The surface that the binder covered on this target, an SRPBCC domain-containing protein, was a stretch of β-sheet and an adjoining loop, with hydrophobic side chains bordered by charged ones. The binder was a nanobody (VHH), and residues are numbered sequentially along each chain, not by an antibody scheme. All structures and effects on binding came from computation, and none was measured.

Target sequence: MAEIALQVDVAAPRERLLAALDTREGLASWWTTELDRDGEDLLFTVPDAPQPLRLRRERADLERVAWRSVGVFPPAWQGTTVTWDFFDHPDGARQSLLLLRHLGWAVDAGPAVPVAAGRWAELVVRLKDYAQSGRPQPLFVPEPHPHPGVHAEAD

Starting nanobody: QVQLQESGGGLVQAGDSLRLSCAASGRTDSIASMGWFRQAPGKEREFVAGIYWLINYTHYADFVKGRFTISRDNVKNTVYLQMNSLKPEDTAVYYCAASLNGGRINEADSKSYWGQGTQVTVSS

Structure prediction before any mutation:
Amino acid sequence: MAEIALQVDVAAPRERLLAALDTREGLASWWTTELDRDGEDLLFTVPDAPQPLRLRRERADLERVAWRSVGVFPPAWQGTTVTWDFFDHPDGARQSLLLLRHLGWAVDAGPAVPVAAGRWAELVVRLKDYAQSGRPQPLFVPEPHPHPGVHAEAD
Amino acid sequence: QVQLQESGGGLVQAGDSLRLSCAASGRTDSIASMGWFRQAPGKEREFVAGIYWLINYTHYADFVKGRFTISRDNVKNTVYLQMNSLKPEDTAVYYCAASLNGGRINEADSKSYWGQGTQVTVSS
Repeated sequence: MAEIALQVDVAAPRERLLAALDTREGLASWWTTELDRDGEDLLFTVPDAPQPLRLRRERADLERVAWRSVGVFPPAWQGTTVTWDFFDHPDGARQSLLLLRHLGWAVDAGPAVPVAAGRWAELVVRLKDYAQSGRPQPLFVPEPHPHPGVHAEAD
Repeated sequence: QVQLQESGGGLVQAGDSLRLSCAASGRTDSIASMGWFRQAPGKEREFVAGIYWLINYTHYADFVKGRFTISRDNVKNTVYLQMNSLKPEDTAVYYCAASLNGGRINEADSKSYWGQGTQVTVSS
């Protein structure tokens, strides 16, 4: 069974990681500026996709954020689970250890797994930088919703 | 609930080695970390070594100075403490502890479960 697992140190407390992962403002600051909610579902608009990536929130607290991929896109993601686990770093109260795992891949997922792993590597770096600095640098900036005149990336 | 059982303590000479084991049973799927603390007579319980369950991260107290190594066997839900170059100052009751959260691995207050302890005595 394939698994994706990425571990990083983050110079920010776990509260900053939770906010970055479980608020619209947080997610839009490191992943994509075009994010919508439908109840417990997060809909991420990414470039060149036929429809948003749809992740259902299953847990969000200072120990874990968990999402289930419930949309039809990407097909290989359907039914998979994404978890973010947080641990206080022993060396400092304002430092955390973060573990991303993407689990539940079908045996025939094939090249979808390494493609996702590469994308997660890009995303995790942006999440880390945002949690540490507070500066948004989202990986994706799809064409803005037609609100006139205002830079939509920060909205 | 989680139960922790230490073993492997004993009386040894300075310079000797000893391996402690801690087997976890019960609802072990919720364990976030395990570790070792020790308490000498008249002293407060102090952190020795710890390991997170989900990530590859171990942490040691400064006094260990490379003499002790913590490791785990996920199949057996067991954590080991290999103690080398033992000194009389290492004489203490060694306690295994487990946490159900990601709190700091080296803090006793973050631990949800404790074993009964195993005595290590190092004679000069």

The nanobody's CDR2 lay across the target's Phe87, Leu97 and Leu99, while CDR3 ran from the target's Glu63 to the loop around Pro90. Each variant was built on and compared with the template, the best design up to that point.

## Variant 1: position 105

Methionine was put in place of the binder's Ile105, which rested against the target's Pro90. The modelled interface improved, and this variant became the template. Met105 touched the same proline, so the contacts did not explain the gain, though a flexible, unbranched chain may have fitted the ring more comfortably.

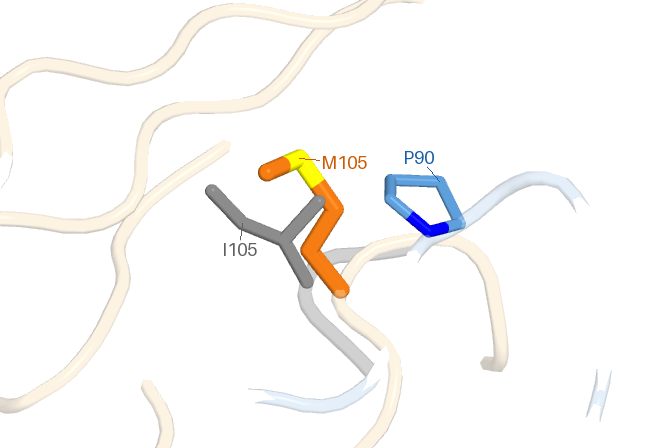
Methionine in place of Ile105 beside Pro90, with the old side chain gray, the new one orange and target residues blue. Throughout, dashed lines are the polar contacts of just the one model drawn; the discussion ignores those that don't recur across predictions.

## Variant 2: positions 54 and 55

CDR2 received phenylalanine in place of Leu54 and tyrosine in place of Ile55. Both old residues touched the target's Phe87 and Leu99; Leu54 also reached Asp85 and Arg101, and Ile55 reached Gln7 and Leu97. Predicted affinity was much lower.

The nanobody shifted, leaving Phe54 against only the target's Leu99 and Tyr55 against Gln7 and Leu97. New contacts formed elsewhere, but the binder's His59 and Gly102 lost their holds on Pro90 and Glu63, respectively. The rings together were probably too bulky for the original fit.

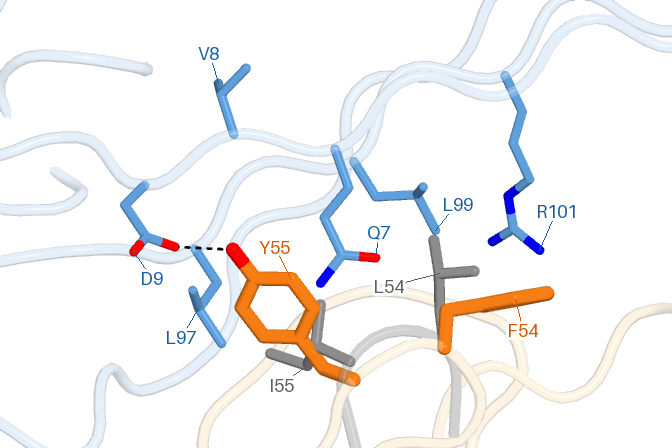
Phenylalanine in place of Leu54 and tyrosine in place of Ile55 near the target's Gln7, Leu97 and Leu99, with the old binder laid onto the new pose.

## Variant 3: position 104

The binder's Arg104 lay against the target's Asp88 and hydrogen-bonded to the backbone of Pro90. With valine in its place, the modelled interface deteriorated sharply. No reliable binding arrangement emerged, perhaps because valine lacks both the reach and the hydrogen-bond donors of arginine.

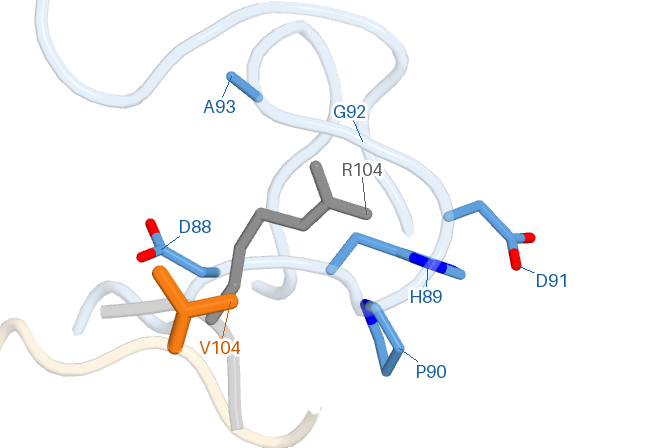
Valine in place of Arg104, with the target's Asp88 through Ala93.

## Variant 4: position 52

Tryptophan went in place of the binder's Tyr52, which contacted the target's Phe87, Asp88 and Leu97 and hydrogen-bonded to the Asp88 backbone. This change was expected to hurt binding badly. The nanobody could not be placed with confidence. Tryptophan is larger and has no hydroxyl, so it probably could not reproduce tyrosine's combination of fit and hydrogen bonding.

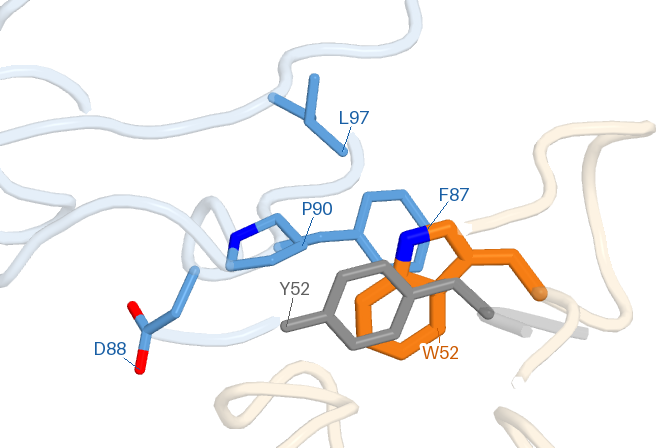
Tryptophan in place of Tyr52 near the target's Phe87, Asp88, Pro90 and Leu97.

## Variant 5: position 102

Alanine was tried in place of the binder's Gly102, whose backbone hydrogen-bonded to the target's Glu63 and to the backbone of Asp88. The modelled interaction got much weaker. Ala102 kept the Glu63 bond and touched Phe87, but the Asp88 bond was gone. The methyl group may have nudged the backbone out of line while offering little in return.

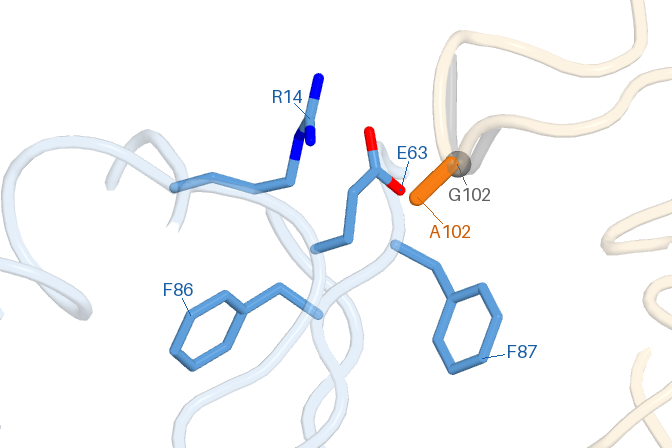
Alanine in place of Gly102 among the target's Arg14, Glu63, Phe86 and Phe87.

## Variant 6: positions 52 and 55

This variant combined tryptophan in place of Tyr52 with threonine in place of Ile55. The old pair shared the target's Phe87 and Leu97, with Tyr52 also bonded to the Asp88 backbone and Ile55 touching Gln7 and Leu99. It was expected to be a far weaker binder, and its position on the target was uncertain. Tryptophan alone had done the same, so threonine's effect could not be judged.

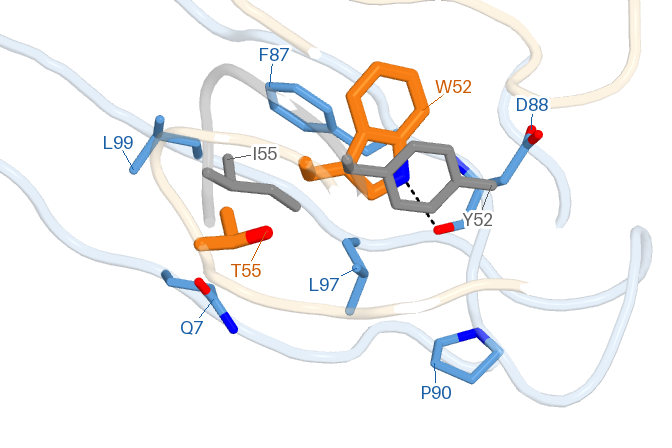
Tryptophan in place of Tyr52 and threonine in place of Ile55 near the target's Gln7, Phe87, Asp88, Leu97 and Leu99.

## Variant 7: position 55

The binder's Ile55 nestled among the target's Gln7, Phe87, Leu97 and Leu99. With methionine in its place, predicted affinity was lower. Met55 kept those neighbours, but the binder's Leu54 left the target's Arg101, and Gly102 lost its bonds to Glu63 and Asp88. The longer chain may have altered how the whole nanobody sat.

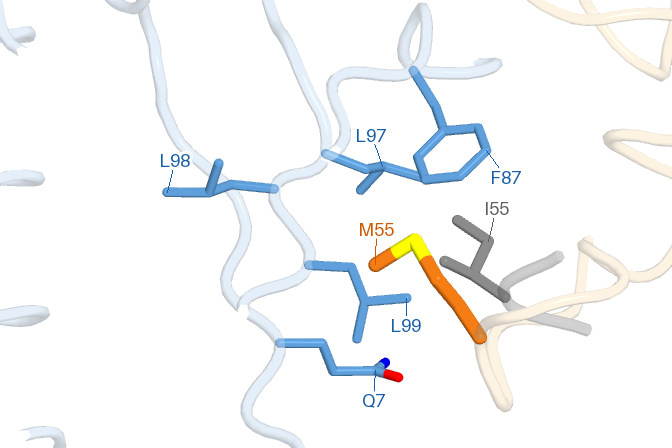
Methionine in place of Ile55 near the target's Gln7, Phe87, Leu97 and Leu99.

## Variant 8: position 102

Tyrosine was introduced in place of Gly102, the binder's backbone link to the target's Glu63 and Asp88. The modelled interface deteriorated severely, and no dependable complex was found. A broad, rigid ring may have been hard to accommodate so close to the sheet.

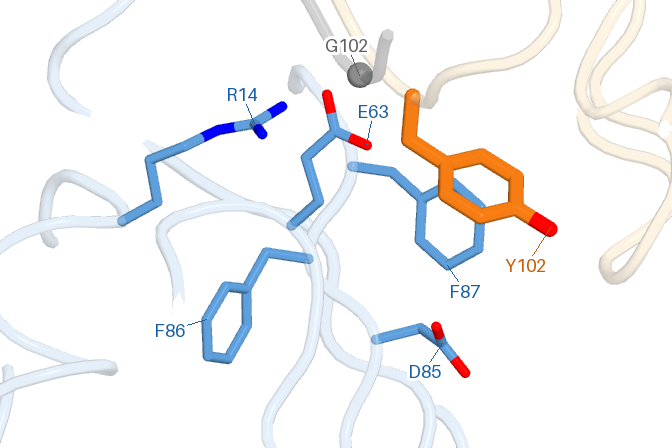
Tyrosine in place of Gly102 near the target's Arg14, Glu63, Asp85 and Phe87.

## Variant 9: position 53

Leucine went in place of the binder's Trp53, which had no consistent contact with the target. The modelled interaction got stronger, and the change joined Met105 in the template. Leu53 also stayed clear of the target, although the binder's Asn101 regained a contact with Glu63 seen in the starting design. Any benefit was presumably indirect, perhaps through the way the binder's loops settled.

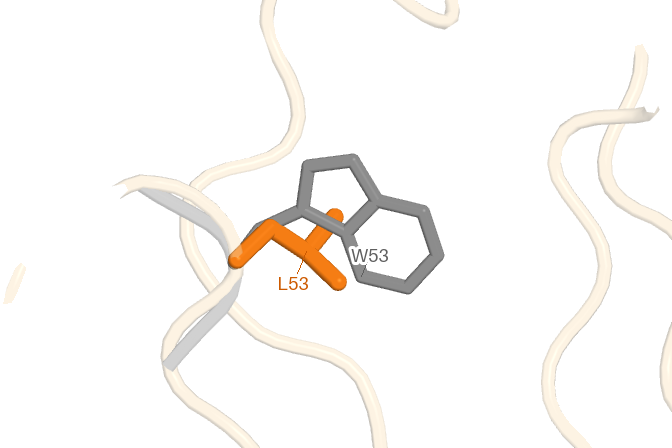
Leucine in place of Trp53, with no target residue near enough to draw.

## Variant 10: positions 55 and 102

The changes were leucine in place of Ile55, which touched the target's Gln7, Phe87, Leu97 and Leu99, and arginine in place of Gly102, which bonded to Glu63 and Asp88. The variant was expected to be a stronger binder, and both changes entered the template.

Leu55 kept isoleucine's partners. Arg102 preserved the backbone bond with the target's Asp88, hydrogen-bonded to the Glu63 backbone, lay along Glu63, Asp85 and Phe87, and formed a salt bridge with Asp85. These gains plausibly outweighed the nearby positive charge of the target's Arg64 and the loss of the binder's Asn101 contact with Glu63 and Arg104 backbone bond to Asp88. Neither change was tested alone, however, so the credit belonged to the pair.

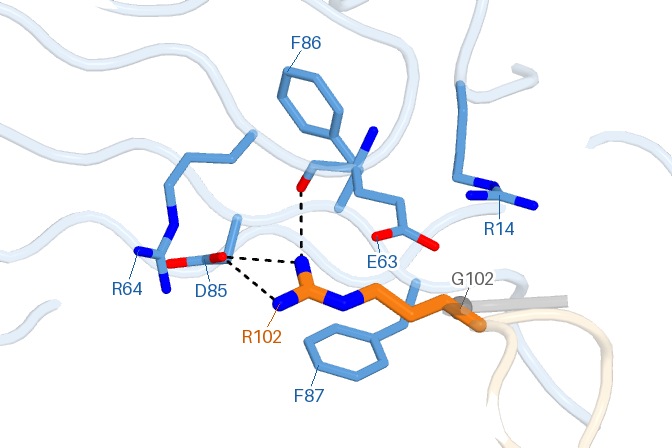
Arginine in place of Gly102 among the target's Glu63, Arg64, Asp85 and Phe87.

## Variant 11: position 106

The binder's Asn106 touched the target's Pro90 and hydrogen-bonded to its backbone. Arginine in its place left predicted affinity essentially unchanged, and the template was kept. Arg106 traded Pro90 for a salt bridge with the target's Asp91, and the binder's Tyr52 and Tyr57 gained contacts on that loop. Meanwhile its Arg104 let go of Asp88, Pro90 and Gly92, so gains and losses apparently cancelled.

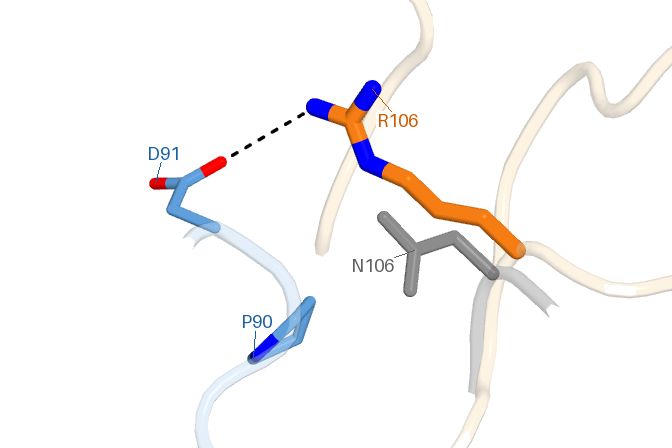
Arginine in place of Asn106 beside the target's Pro90 and Asp91.

## Variant 12: position 55

Asparagine was put in place of the binder's Leu55, which sat against the target's Gln7, Phe87, Leu97 and Leu99. The modelled interaction became far weaker. Asn55 hydrogen-bonded to Gln7 and still touched Phe87, but lost both leucines. The new polar bond seemed a poor exchange for covering this hydrophobic patch.

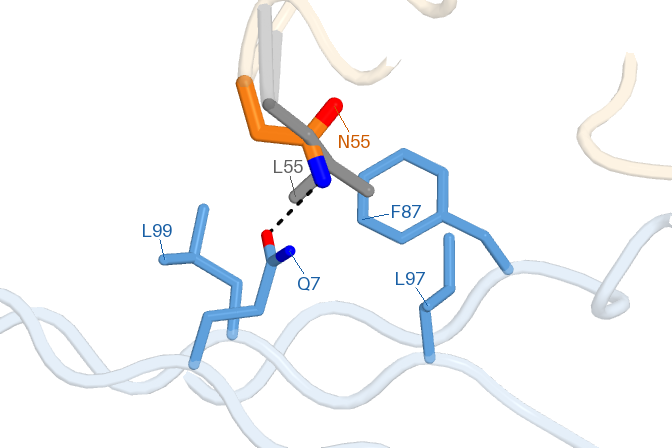
Asparagine in place of Leu55 near the target's Gln7, Phe87, Leu97 and Leu99.

## Variant 13: positions 102 and 105

CDR3 received lysine in place of Arg102, the salt-bridge partner of the target's Asp85, and isoleucine in place of Met105, which touched Pro90. Together they were expected to hurt binding greatly.

Lys102 kept the salt bridge and hydrogen bonds, but Ile105 made no steady contact, and the binder's Arg104 and Asn106 lost part of their grip on the target's loop. Undoing the first variant's change probably contributed, though its share could not be separated from lysine's.

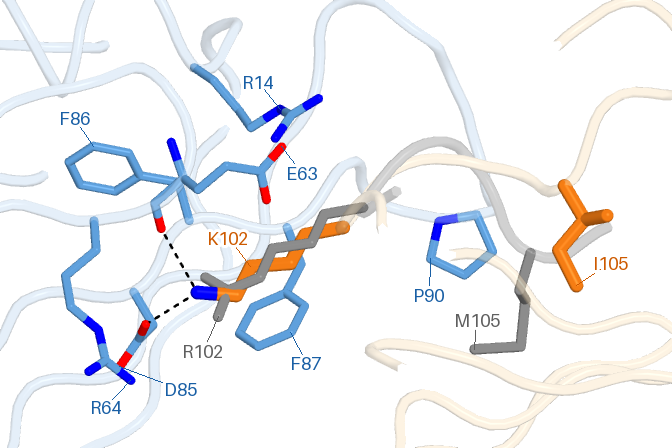
Lysine in place of Arg102 and isoleucine in place of Met105 near the target's Glu63, Asp85, Phe87 and Pro90.

## Variant 14: position 105

With proline in place of the binder's Met105, a neighbour of the target's Pro90, the modelled interface deteriorated. The Pro90 contact persisted, so the contacts offered no explanation. Proline's restricted backbone may have suited CDR3 less well.

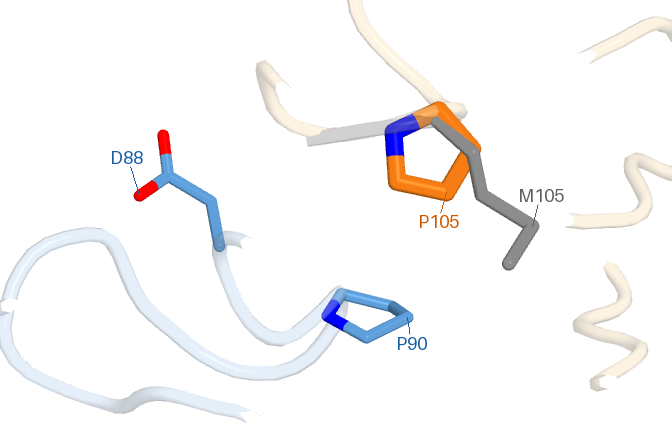
Proline in place of Met105 near the target's Asp88 and Pro90.

## Variant 15: position 102

Valine went in place of the binder's Arg102, which engaged the target's Glu63, Asp85, Phe87 and Asp88. Predicted affinity was lower. Val102 kept the backbone bond with Asp88 and touched the target's Arg14, Glu63 and Phe87, but lost the salt bridge and the Glu63 hydrogen bond. This suggested that arginine's polar tip added something beyond filling space.

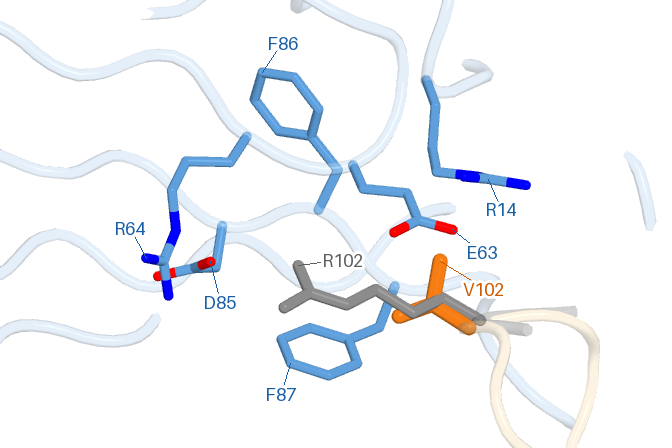
Valine in place of Arg102 among the target's Arg14, Glu63, Asp85 and Phe87.

## Variant 16: positions 52 and 102

Asparagine in place of Tyr52 was paired with aspartate in place of Arg102. Both old residues touched the target's Phe87 and bonded to the Asp88 backbone; Tyr52 also met Leu97, and Arg102 met Glu63 and Asp85. The variant was expected to be a much weaker binder, and no convincing placement was found. Losing the ring or bringing a negative charge near the target's acids could each have been responsible.

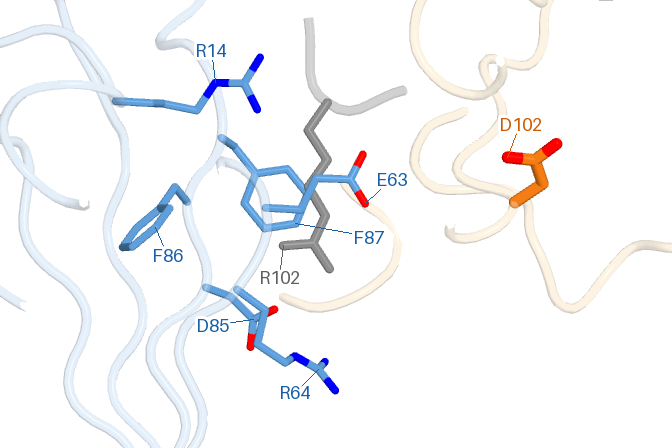
Aspartate in place of Arg102 near the target's Glu63, Arg64 and Asp85, with the variant laid onto the earlier design's pose.

## Variant 17: position 57

The binder's Tyr57 bridged the target's Pro90 and Leu97. When serine was put in its place, the modelled interaction got markedly weaker. Ser57 only grazed Leu97 and was presumably too short to cover the nonpolar surface between loop and sheet.

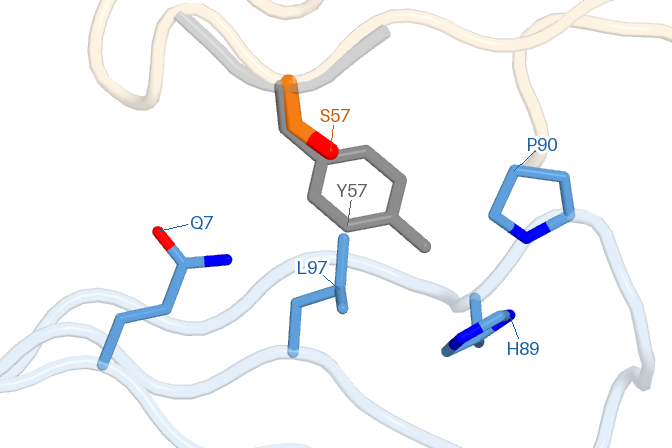
Serine in place of Tyr57 near the target's Gln7, His89, Pro90 and Leu97.

## Variant 18: position 59

Glutamate was tried in place of the binder's His59, which leaned on the target's Pro90. The change was expected to hurt binding. Glu59 still touched the proline, but brought a negative charge close to the target's Asp91, making repulsion a likely cause.

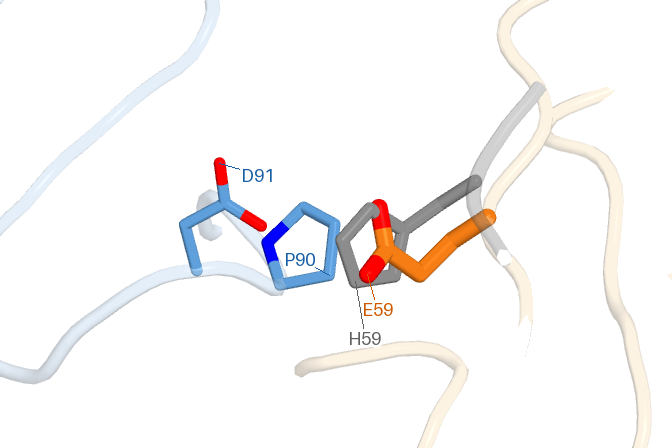
Glutamate in place of His59 beside the target's Pro90 and Asp91.

## What the target wanted

The best design was variant 10, carrying Leu53, Leu55, Arg102 and Met105. Its interface was modelled with confidence, and its predicted affinity was much higher than that of the starting nanobody.

Final nanobody: QVQLQESGGGLVQAGDSLRLSCAASGRTDSIASMGWFRQAPGKEREFVAGIYLLLNYTHYADFVKGRFTISRDNVKNTVYLQMNSLKPEDTAVYYCAASLNRGRMNEADSKSYWGQGTQVTVSS

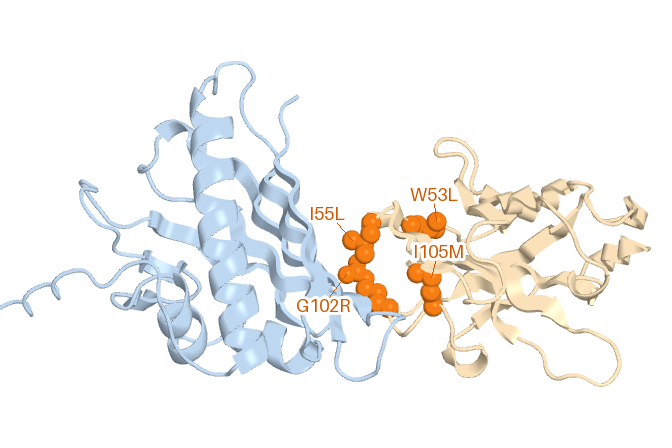
The final complex, with the target pale blue, the binder pale orange and the side chains that differ from the start as orange spheres.

Over the target's Phe87, Leu97 and Leu99, the predictions favored medium-sized, branched hydrophobic residues, with leucine at binder positions 54 and 55. Tyrosines flanked them: Tyr52 bonded to the target's Asp88 backbone, and Tyr57 reached Pro90. Away from the contact surface, leucine was preferred to tryptophan at binder position 53.

Beside the target's Glu63 and Asp85, the predictions favored arginine at binder position 102, supplying a salt bridge while keeping the backbone bond to Asp88. Along the Pro90 loop, they favored the binder's Arg104 for reach and hydrogen bonding, with Met105 and His59 against the proline. Binder position 106 accepted asparagine or arginine.

On the binder, the predictions argued against paired aromatic rings at 54 and 55, methionine or asparagine at 55, tryptophan at 52, and alanine, valine or tyrosine at 102. They also disfavored short side chains at 57 and 104, proline at 105, and a negative charge at 59, next to the target's Asp91.